User: The target is cytidine deaminase: MDIKKDNAMYMQIAQIAANRSYAQRLKVGCVIVKNNSIISFGWNGMPTGYDNCCEIEVDGKLVTRPEVQHAELNAISKLAYNGYSSHGASIYITHSPCMHCSLLIQKCGIEAVYYHEIYRDDSGLKFLRAAGIHVEQL

The starting nanobody, numbered sequentially along its chain, is: QVQLQESGGGLVQAGGSLRLSCAASGSIEDPILFGWYRQAPGKQREFVAISLEELTFYAGSVKGRFTISRDNAKNTVYLQMNSLEPEDTAVYYCNVFDSGDAYWGQGTQVTVSA

Here is the predicted structure of the unmutated complex.
Amino acid sequence: MDIKKDNAMYMQIAQIAANRSYAQRLKVGCVIVKNNSIISFGWNGMPTGYDNCCEIEVDGKLVTRPEVQHAELNAISKLAYNGYSSHGASIYITHSPCMHCSLLIQKCGIEAVYYHEIYRDDSGLKFLRAAGIHVEQL
Amino acid sequence: QVQLQESGGGLVQAGGSLRLSCAASGSIEDPILFGWYRQAPGKQREFVAISLEELTFYAGSVKGRFTISRDNAKNTVYLQMNSLEPEDTAVYYCNVFDSGDAYWGQGTQVTVSA
């Protein structure tokens, strides 16, 4: 019961983090938790030193710029930058991770993945489950 | 970089109250999440309260007794602790996330005597 209340809180925090994204097509947020503490959070966006515009117009359609970093990458990379380990952590993501982010999550030793919505496909989720990582929709 | 200055800890009798403060200073850009955590001897650290924009979150063990608040103009977060119990004895840590980077205080001891 308390664990389920904590999961709902962390997902709500991830959703608020998503609102900080300047992406027009999709705003994604995530929170990384270890030892009952938030140790990182992030949202999708342009790298440091770039303008905040995440899309360009190509043939009348908005296309996400290739430099846009996923929320999971931003949150995990901040831990690495600051010398902290994600080993044994849980990650809460507003949208299901893609295959590339799922590979990163597994390699960083994250043990549980919570997501709210499936985005595009579930190949990342299937990989994570096959790798023995706890995966749960909230 | 951000520096955190904690104050307000100490010794109090059961049933009493304390108010903790945590002031953030330095190169503060976007301090969007403030938190209070505690760790008693021999136990895991646990979250106590989180302030994020207009929302607050509390651990079940402190809900109704503790209140987190903040003064954005001073970049300061507070923890009002009422109806204190011996089980609230712990080192209390504040943290802030400024533009997604985590900063932690050194902790302040709260001791609640029977």

Advisor: All structures and outcomes here are computed predictions of the interface, not measurements.

User: What happens to affinity when L55V+F57L is introduced into the binder?

Advisor: Predicted affinity falls. In CDR2, V55 still touches target I16, but L57 misses target M9, which the phenyl ring reaches. Smaller side chains probably cover this helix less fully. The parent sequence stays.

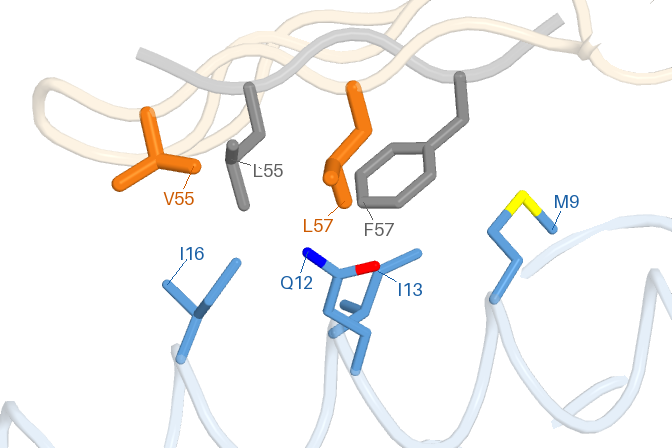
L55V+F57L beside target M9, Q12, I13 and I16, with old side chains gray, new ones orange and target residues blue. The close-ups each come from a single predicted structure, whose polar contacts are dashed; the description keeps to bonds found in a majority of the models.

User: Is binding better after F57G+N95R?

Advisor: No, it is predicted to be far worse. Glycine removes the ring lying against target M9, Q12 and I13, while arginine adds bulk and charge at a CDR3 position with no steady contact. The complex cannot be modelled reliably, so either could be responsible.

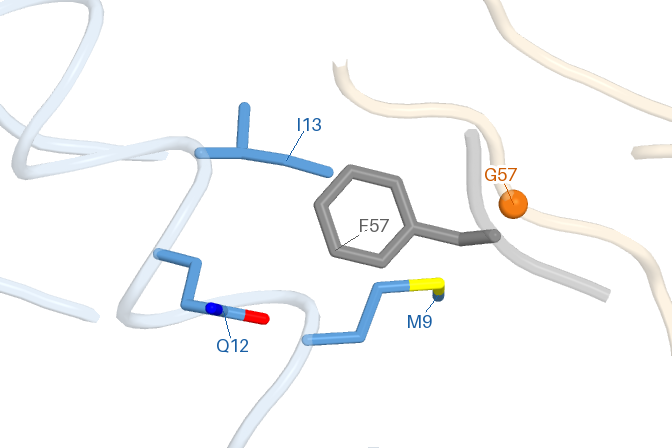
F57G beside target M9, Q12 and I13.

User: Does F97Y+D101S improve complementarity with the target?

Advisor: No, modelled binding worsens. In CDR3, Y97 hydrogen-bonds to the backbone of target I38 but loses target S40. S101 trades a salt bridge with target K78 for a hydrogen bond to target N82. The new bonds apparently don't repay the losses.

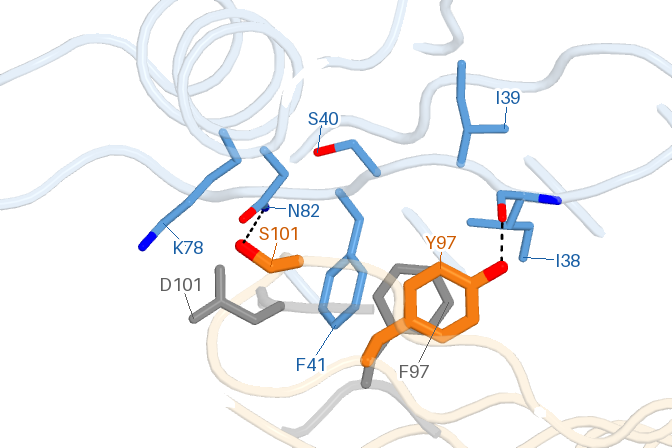
F97Y+D101S with target I38 to F41, K78 and N82.

User: What does E53F+F57Y do to affinity?

Advisor: Predicted affinity drops. F53 rests against target I16 and R20 but cannot form the glutamate's salt bridge to that arginine. Y57 keeps the ring's contacts and adds a hydrogen bond to target Q12, so the lost charge pair is the likelier cost.

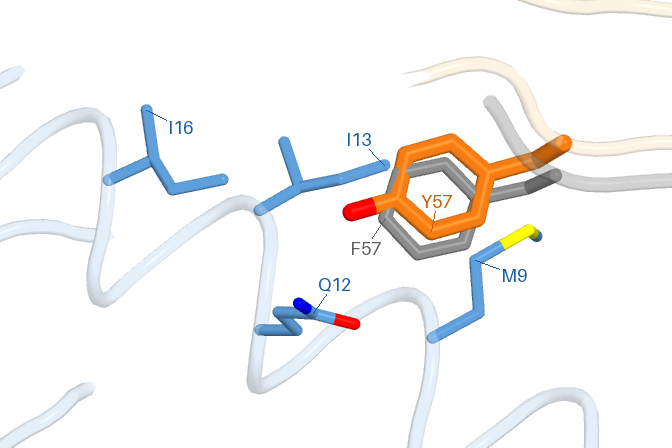
F57Y among target M9, Q12, I13 and I16.

User: Is binding better with L33W+D101Y?

Advisor: It is predicted to be much worse, with no dependable bound arrangement. Tryptophan may crowd the spot where CDR1's L33 meets target F41, and tyrosine removes the charge that pairs with target K78. Their effects can't be separated.

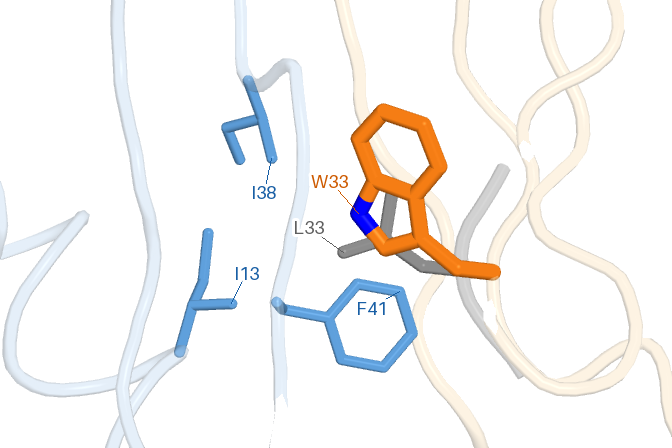
L33W near target I13, I38 and F41.

User: Does I32L+E53D improve the fit?

Advisor: No, computed binding worsens. In CDR1, L32 keeps target R20 and F41 but loses target W43. The shorter D53 retains the salt bridge to target R20 but leaves target I16. Even these conservative swaps seem to sacrifice useful nonpolar contact.

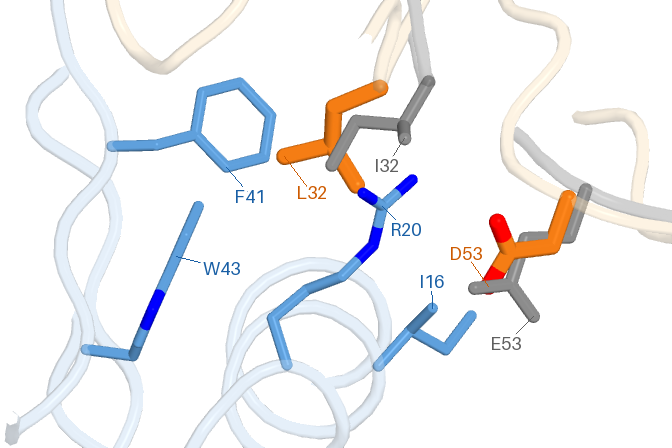
I32L+E53D with target I16, R20, F41 and W43.

User: What happens to affinity with E53D+F97W?

Advisor: Predicted affinity falls sharply. D53 again misses target I16, and W97 loses I38 on the target's strand. Binder R45 and I50 also lose their holds on target N36 and I13, suggesting the bigger ring shifts the binder.

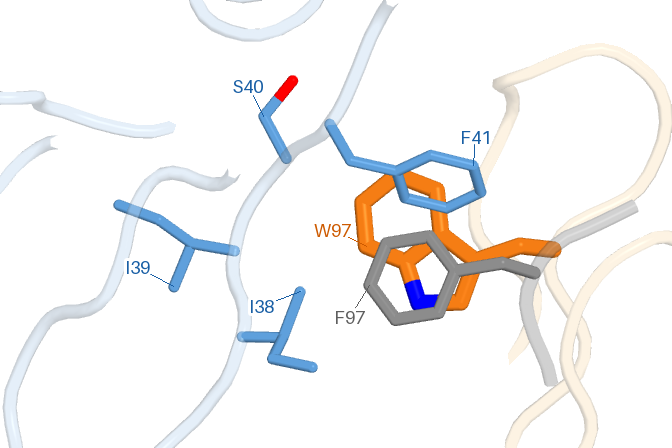
F97W against target I38 to F41.

User: Is binding better after I32Y+F97I, or not?

Advisor: Not. It's predicted to be worse. Y32 hydrogen-bonds to the target's backbone at I13 and A17 but gives up target W43, while I97 loses target I39 and S40. Added polar bonds again appear not to offset lost packing.

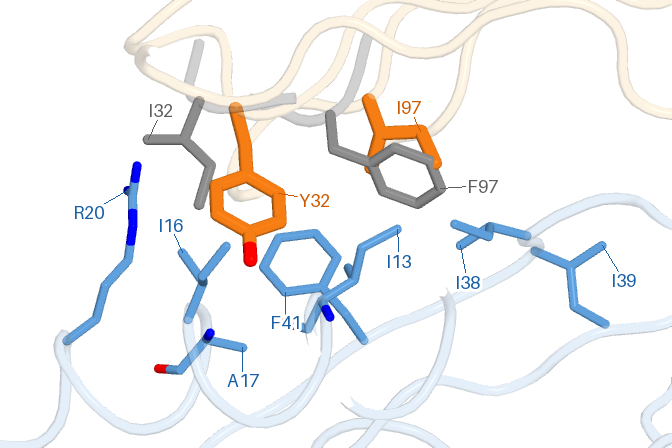
I32Y+F97I with target I13, A17, R20, I38, I39 and F41.

User: Does I50N+L52F improve complementarity?

Advisor: No, predicted binding worsens greatly, and the binder's placement becomes uncertain. Both original CDR2 residues touch target I13. A polar asparagine plausibly suits that hydrophobic patch poorly, but this mutant can't judge F52 separately.

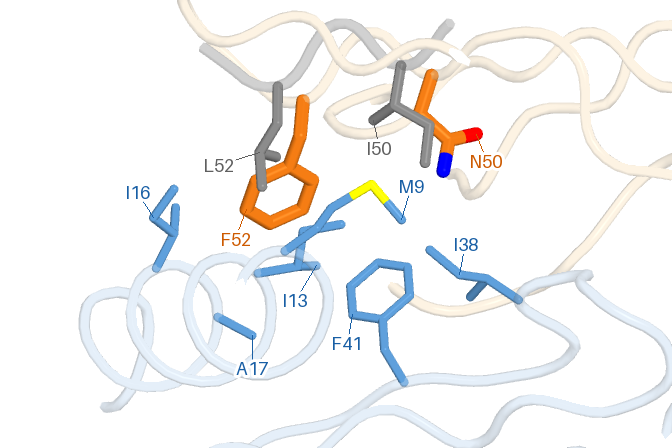
I50N+L52F near target M9, I13, I16, A17, I38 and F41.

User: How does affinity respond to I50V+F97W?

Advisor: It is expected to fall steeply, and no trustworthy complex emerges. Valine shortens the side chain that meets target I13, while tryptophan enlarges the one on the target's strand. Either could unsettle the fit.

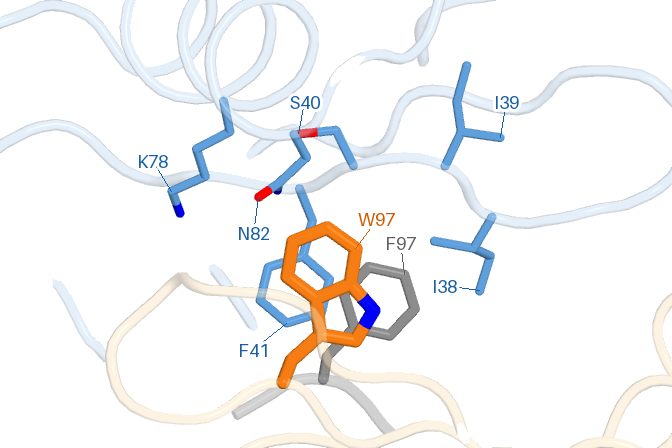
F97W near target I38 to F41, K78 and N82.

User: Is binding better after L33M+G100D?

Advisor: Better, yes, in the prediction. The longer, flexible M33 keeps target F41 and also reaches target I38. In CDR3, G100 only grazes the target, whereas D100 hydrogen-bonds to target T48. Binder D98 also gains a backbone hydrogen bond to target K78. Either mutation may contribute, and this mutant becomes the parent sequence.

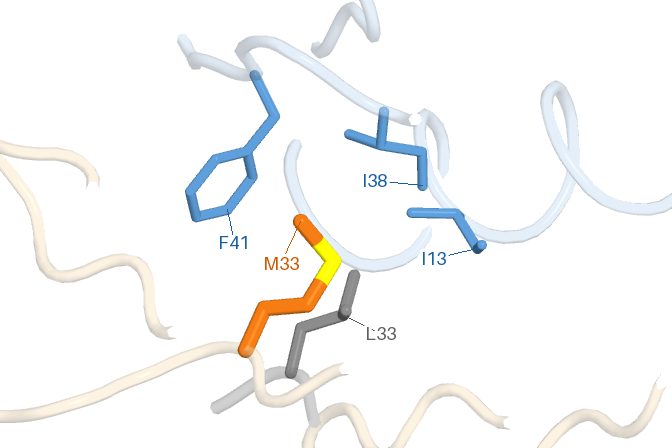
L33M beside target I13, I38 and F41.

User: Does I32Q+F97L improve the interface?

Advisor: No, modelled binding worsens. The polar Q32 has no steady contact where isoleucine nestles against target R20, F41 and W43. L97 still spans target I38 to F41, which points toward position 32 as the cause.

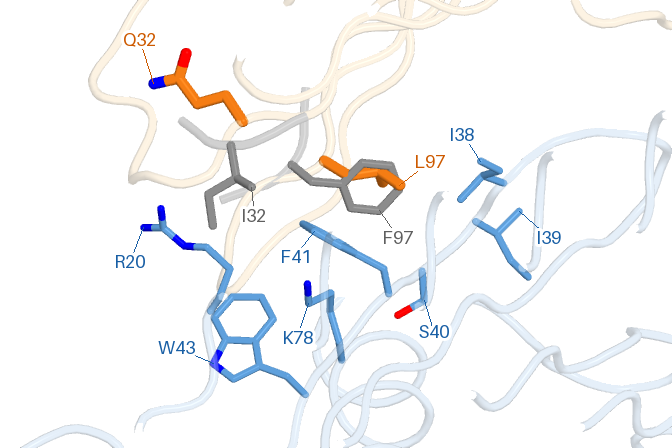
I32Q+F97L with target R20, I38 to F41, W43 and K78.

User: What happens to affinity with I32P+D100N?

Advisor: Predicted affinity falls a long way. N100 keeps the hydrogen bond to target T48, though without the charge. P32 loses target W43, and binder D30 loses its salt bridge to target R20, perhaps because proline reshapes CDR1.

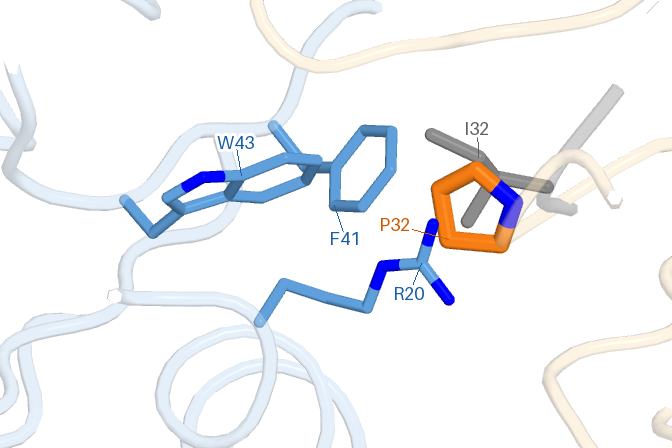
I32P beside target R20, F41 and W43.

User: Is binding better with F97W+A102T?

Advisor: No, it's computed to be worse. T102 sits against target N82 and Y84, where alanine only brushes the asparagine. But W97 again loses target I38, and the framework's Y37, Q44 and R45 lose hydrogen bonds to target I38 and N36. Tryptophan may be too bulky here.

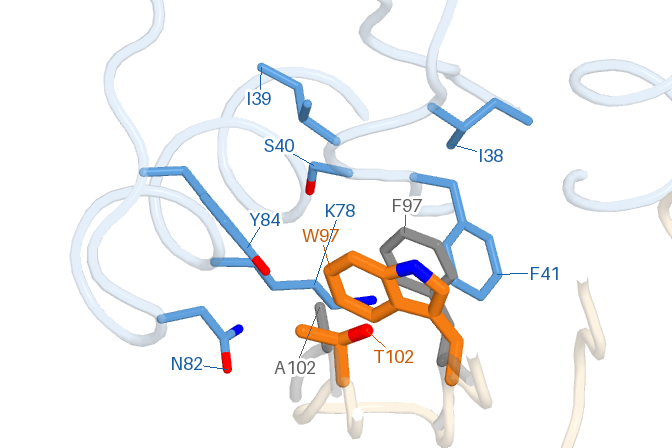
F97W+A102T with target I38 to F41, K78, N82 and Y84.

User: Does L52F+F97L improve complementarity?

Advisor: Yes, predicted binding improves. F52 keeps target I13 and I16 and extends to target A17 and F41, bridging helix and strand. L97 retreats to target S40 and F41, and binder N95 hydrogen-bonds to the backbone of target I38, although Y37 and Q44 in the framework lose hydrogen bonds. Each mutation loses in an earlier pairing, so context appears to matter. This is the new parent sequence.

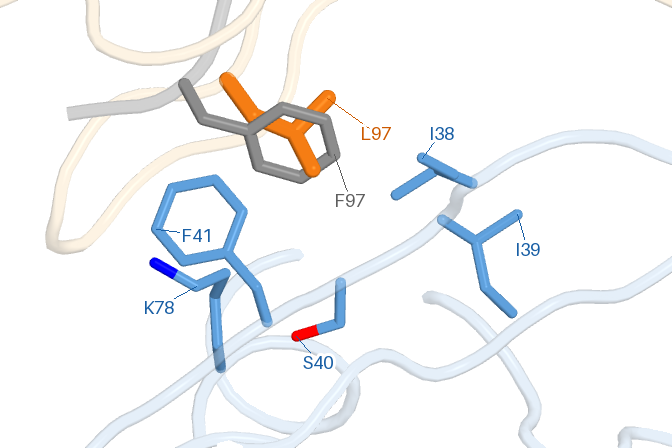
F97L beside target I38 to F41 and K78.

User: What does L55Y+S99E do to affinity?

Advisor: Predicted affinity rises. Y55 touches target I16 as leucine does, and E99 keeps serine's contact with target W43 and backbone hydrogen bond to target K78. Binder Y37 and I50 regain target I38 and I13. The direct contacts don't explain the gain, though a broader ring and a negative charge near the lysine might help. Both mutations join the parent sequence.

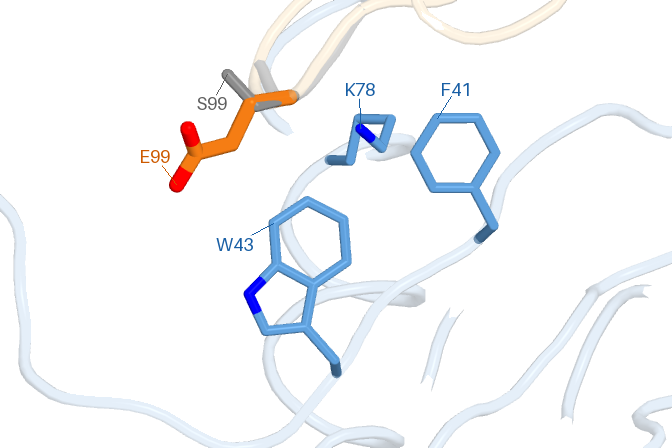
S99E near target F41, W43 and K78.

User: Is binding better after L97I+D101L?

Advisor: No, the prediction is worse. I97 trades target S40 for target I38 and I39. L101 leans on target Y81 and N82, which aspartate now only skims, but removes a charge near target K78. Binder A102 also loses its backbone hydrogen bond to target N82, so CDR3 may sit less well.

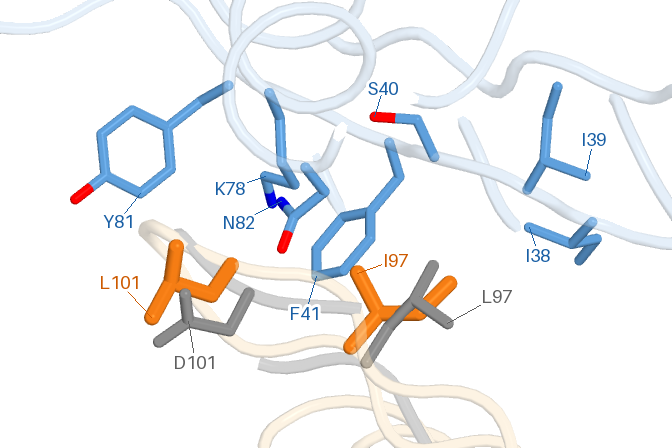
L97I+D101L with target I38 to F41, K78, Y81 and N82.

User: Does F52Y+Y55I improve the fit?

Advisor: No, modelled binding is far worse. Y52 keeps the ring's contacts and adds a hydrogen bond to the backbone of target A17, while I55 still touches target I16. The contacts hardly explain so large a drop. Burying a hydroxyl may be costly, or a β-branched residue may suit position 55 poorly, as valine also suggests.

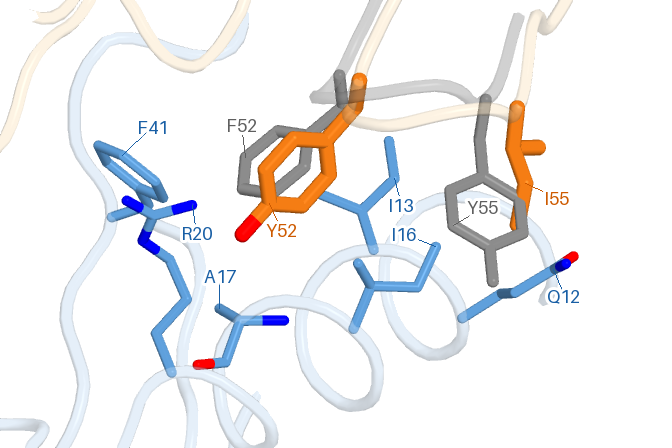
F52Y+Y55I with target Q12, I13, I16, A17, R20 and F41.

User: Which design is best overall, and what does this target want?

Advisor: The best carries L33M+L52F+L55Y+F97L+S99E+G100D. It is predicted to bind far better than the start, with a confidently modelled interface: QVQLQESGGGLVQAGGSLRLSCAASGSIEDPIMFGWYRQAPGKQREFVAISFEEYTFYAGSVKGRFTISRDNAKNTVYLQMNSLEPEDTAVYYCNVLDEDDAYWGQGTQVTVSA

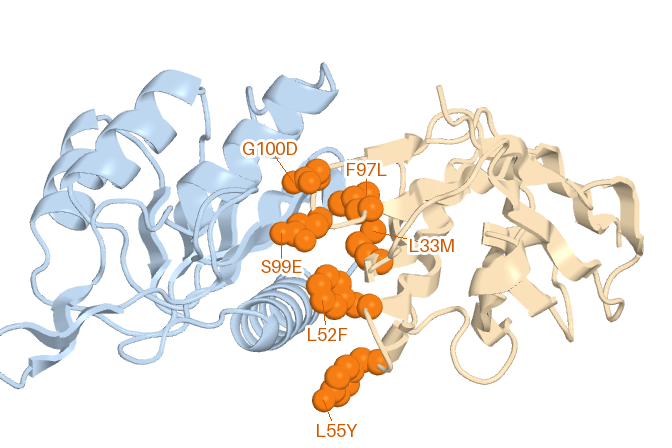
The whole final complex, with the target pale blue, the binder pale orange and side chains that differ from the start as orange spheres.

The predictions favor hydrophobic cover for the target's helix from M9 to A17, supplied by the binder's I50, F52, Y55 and F57. Against the target's I38, F41 and W43, they favor I32, a flexible M33 and, alongside F52, L97. Target R20 takes salt bridges from binder D30 and E53. An acidic CDR3 lies near target K78 and N82, bonding to them through its backbone, while framework Y37 and R45 hydrogen-bond to target I38 and N36.

The predictions argue against replacing the binder's I32, I50, E53, F57 or D101, against tryptophan at 33 or 97, and against β-branched residues at 55 or 97. They also discourage trading packing or a salt bridge for an extra hydrogen bond. Because every mutation comes paired with another, these single-position preferences remain inferences.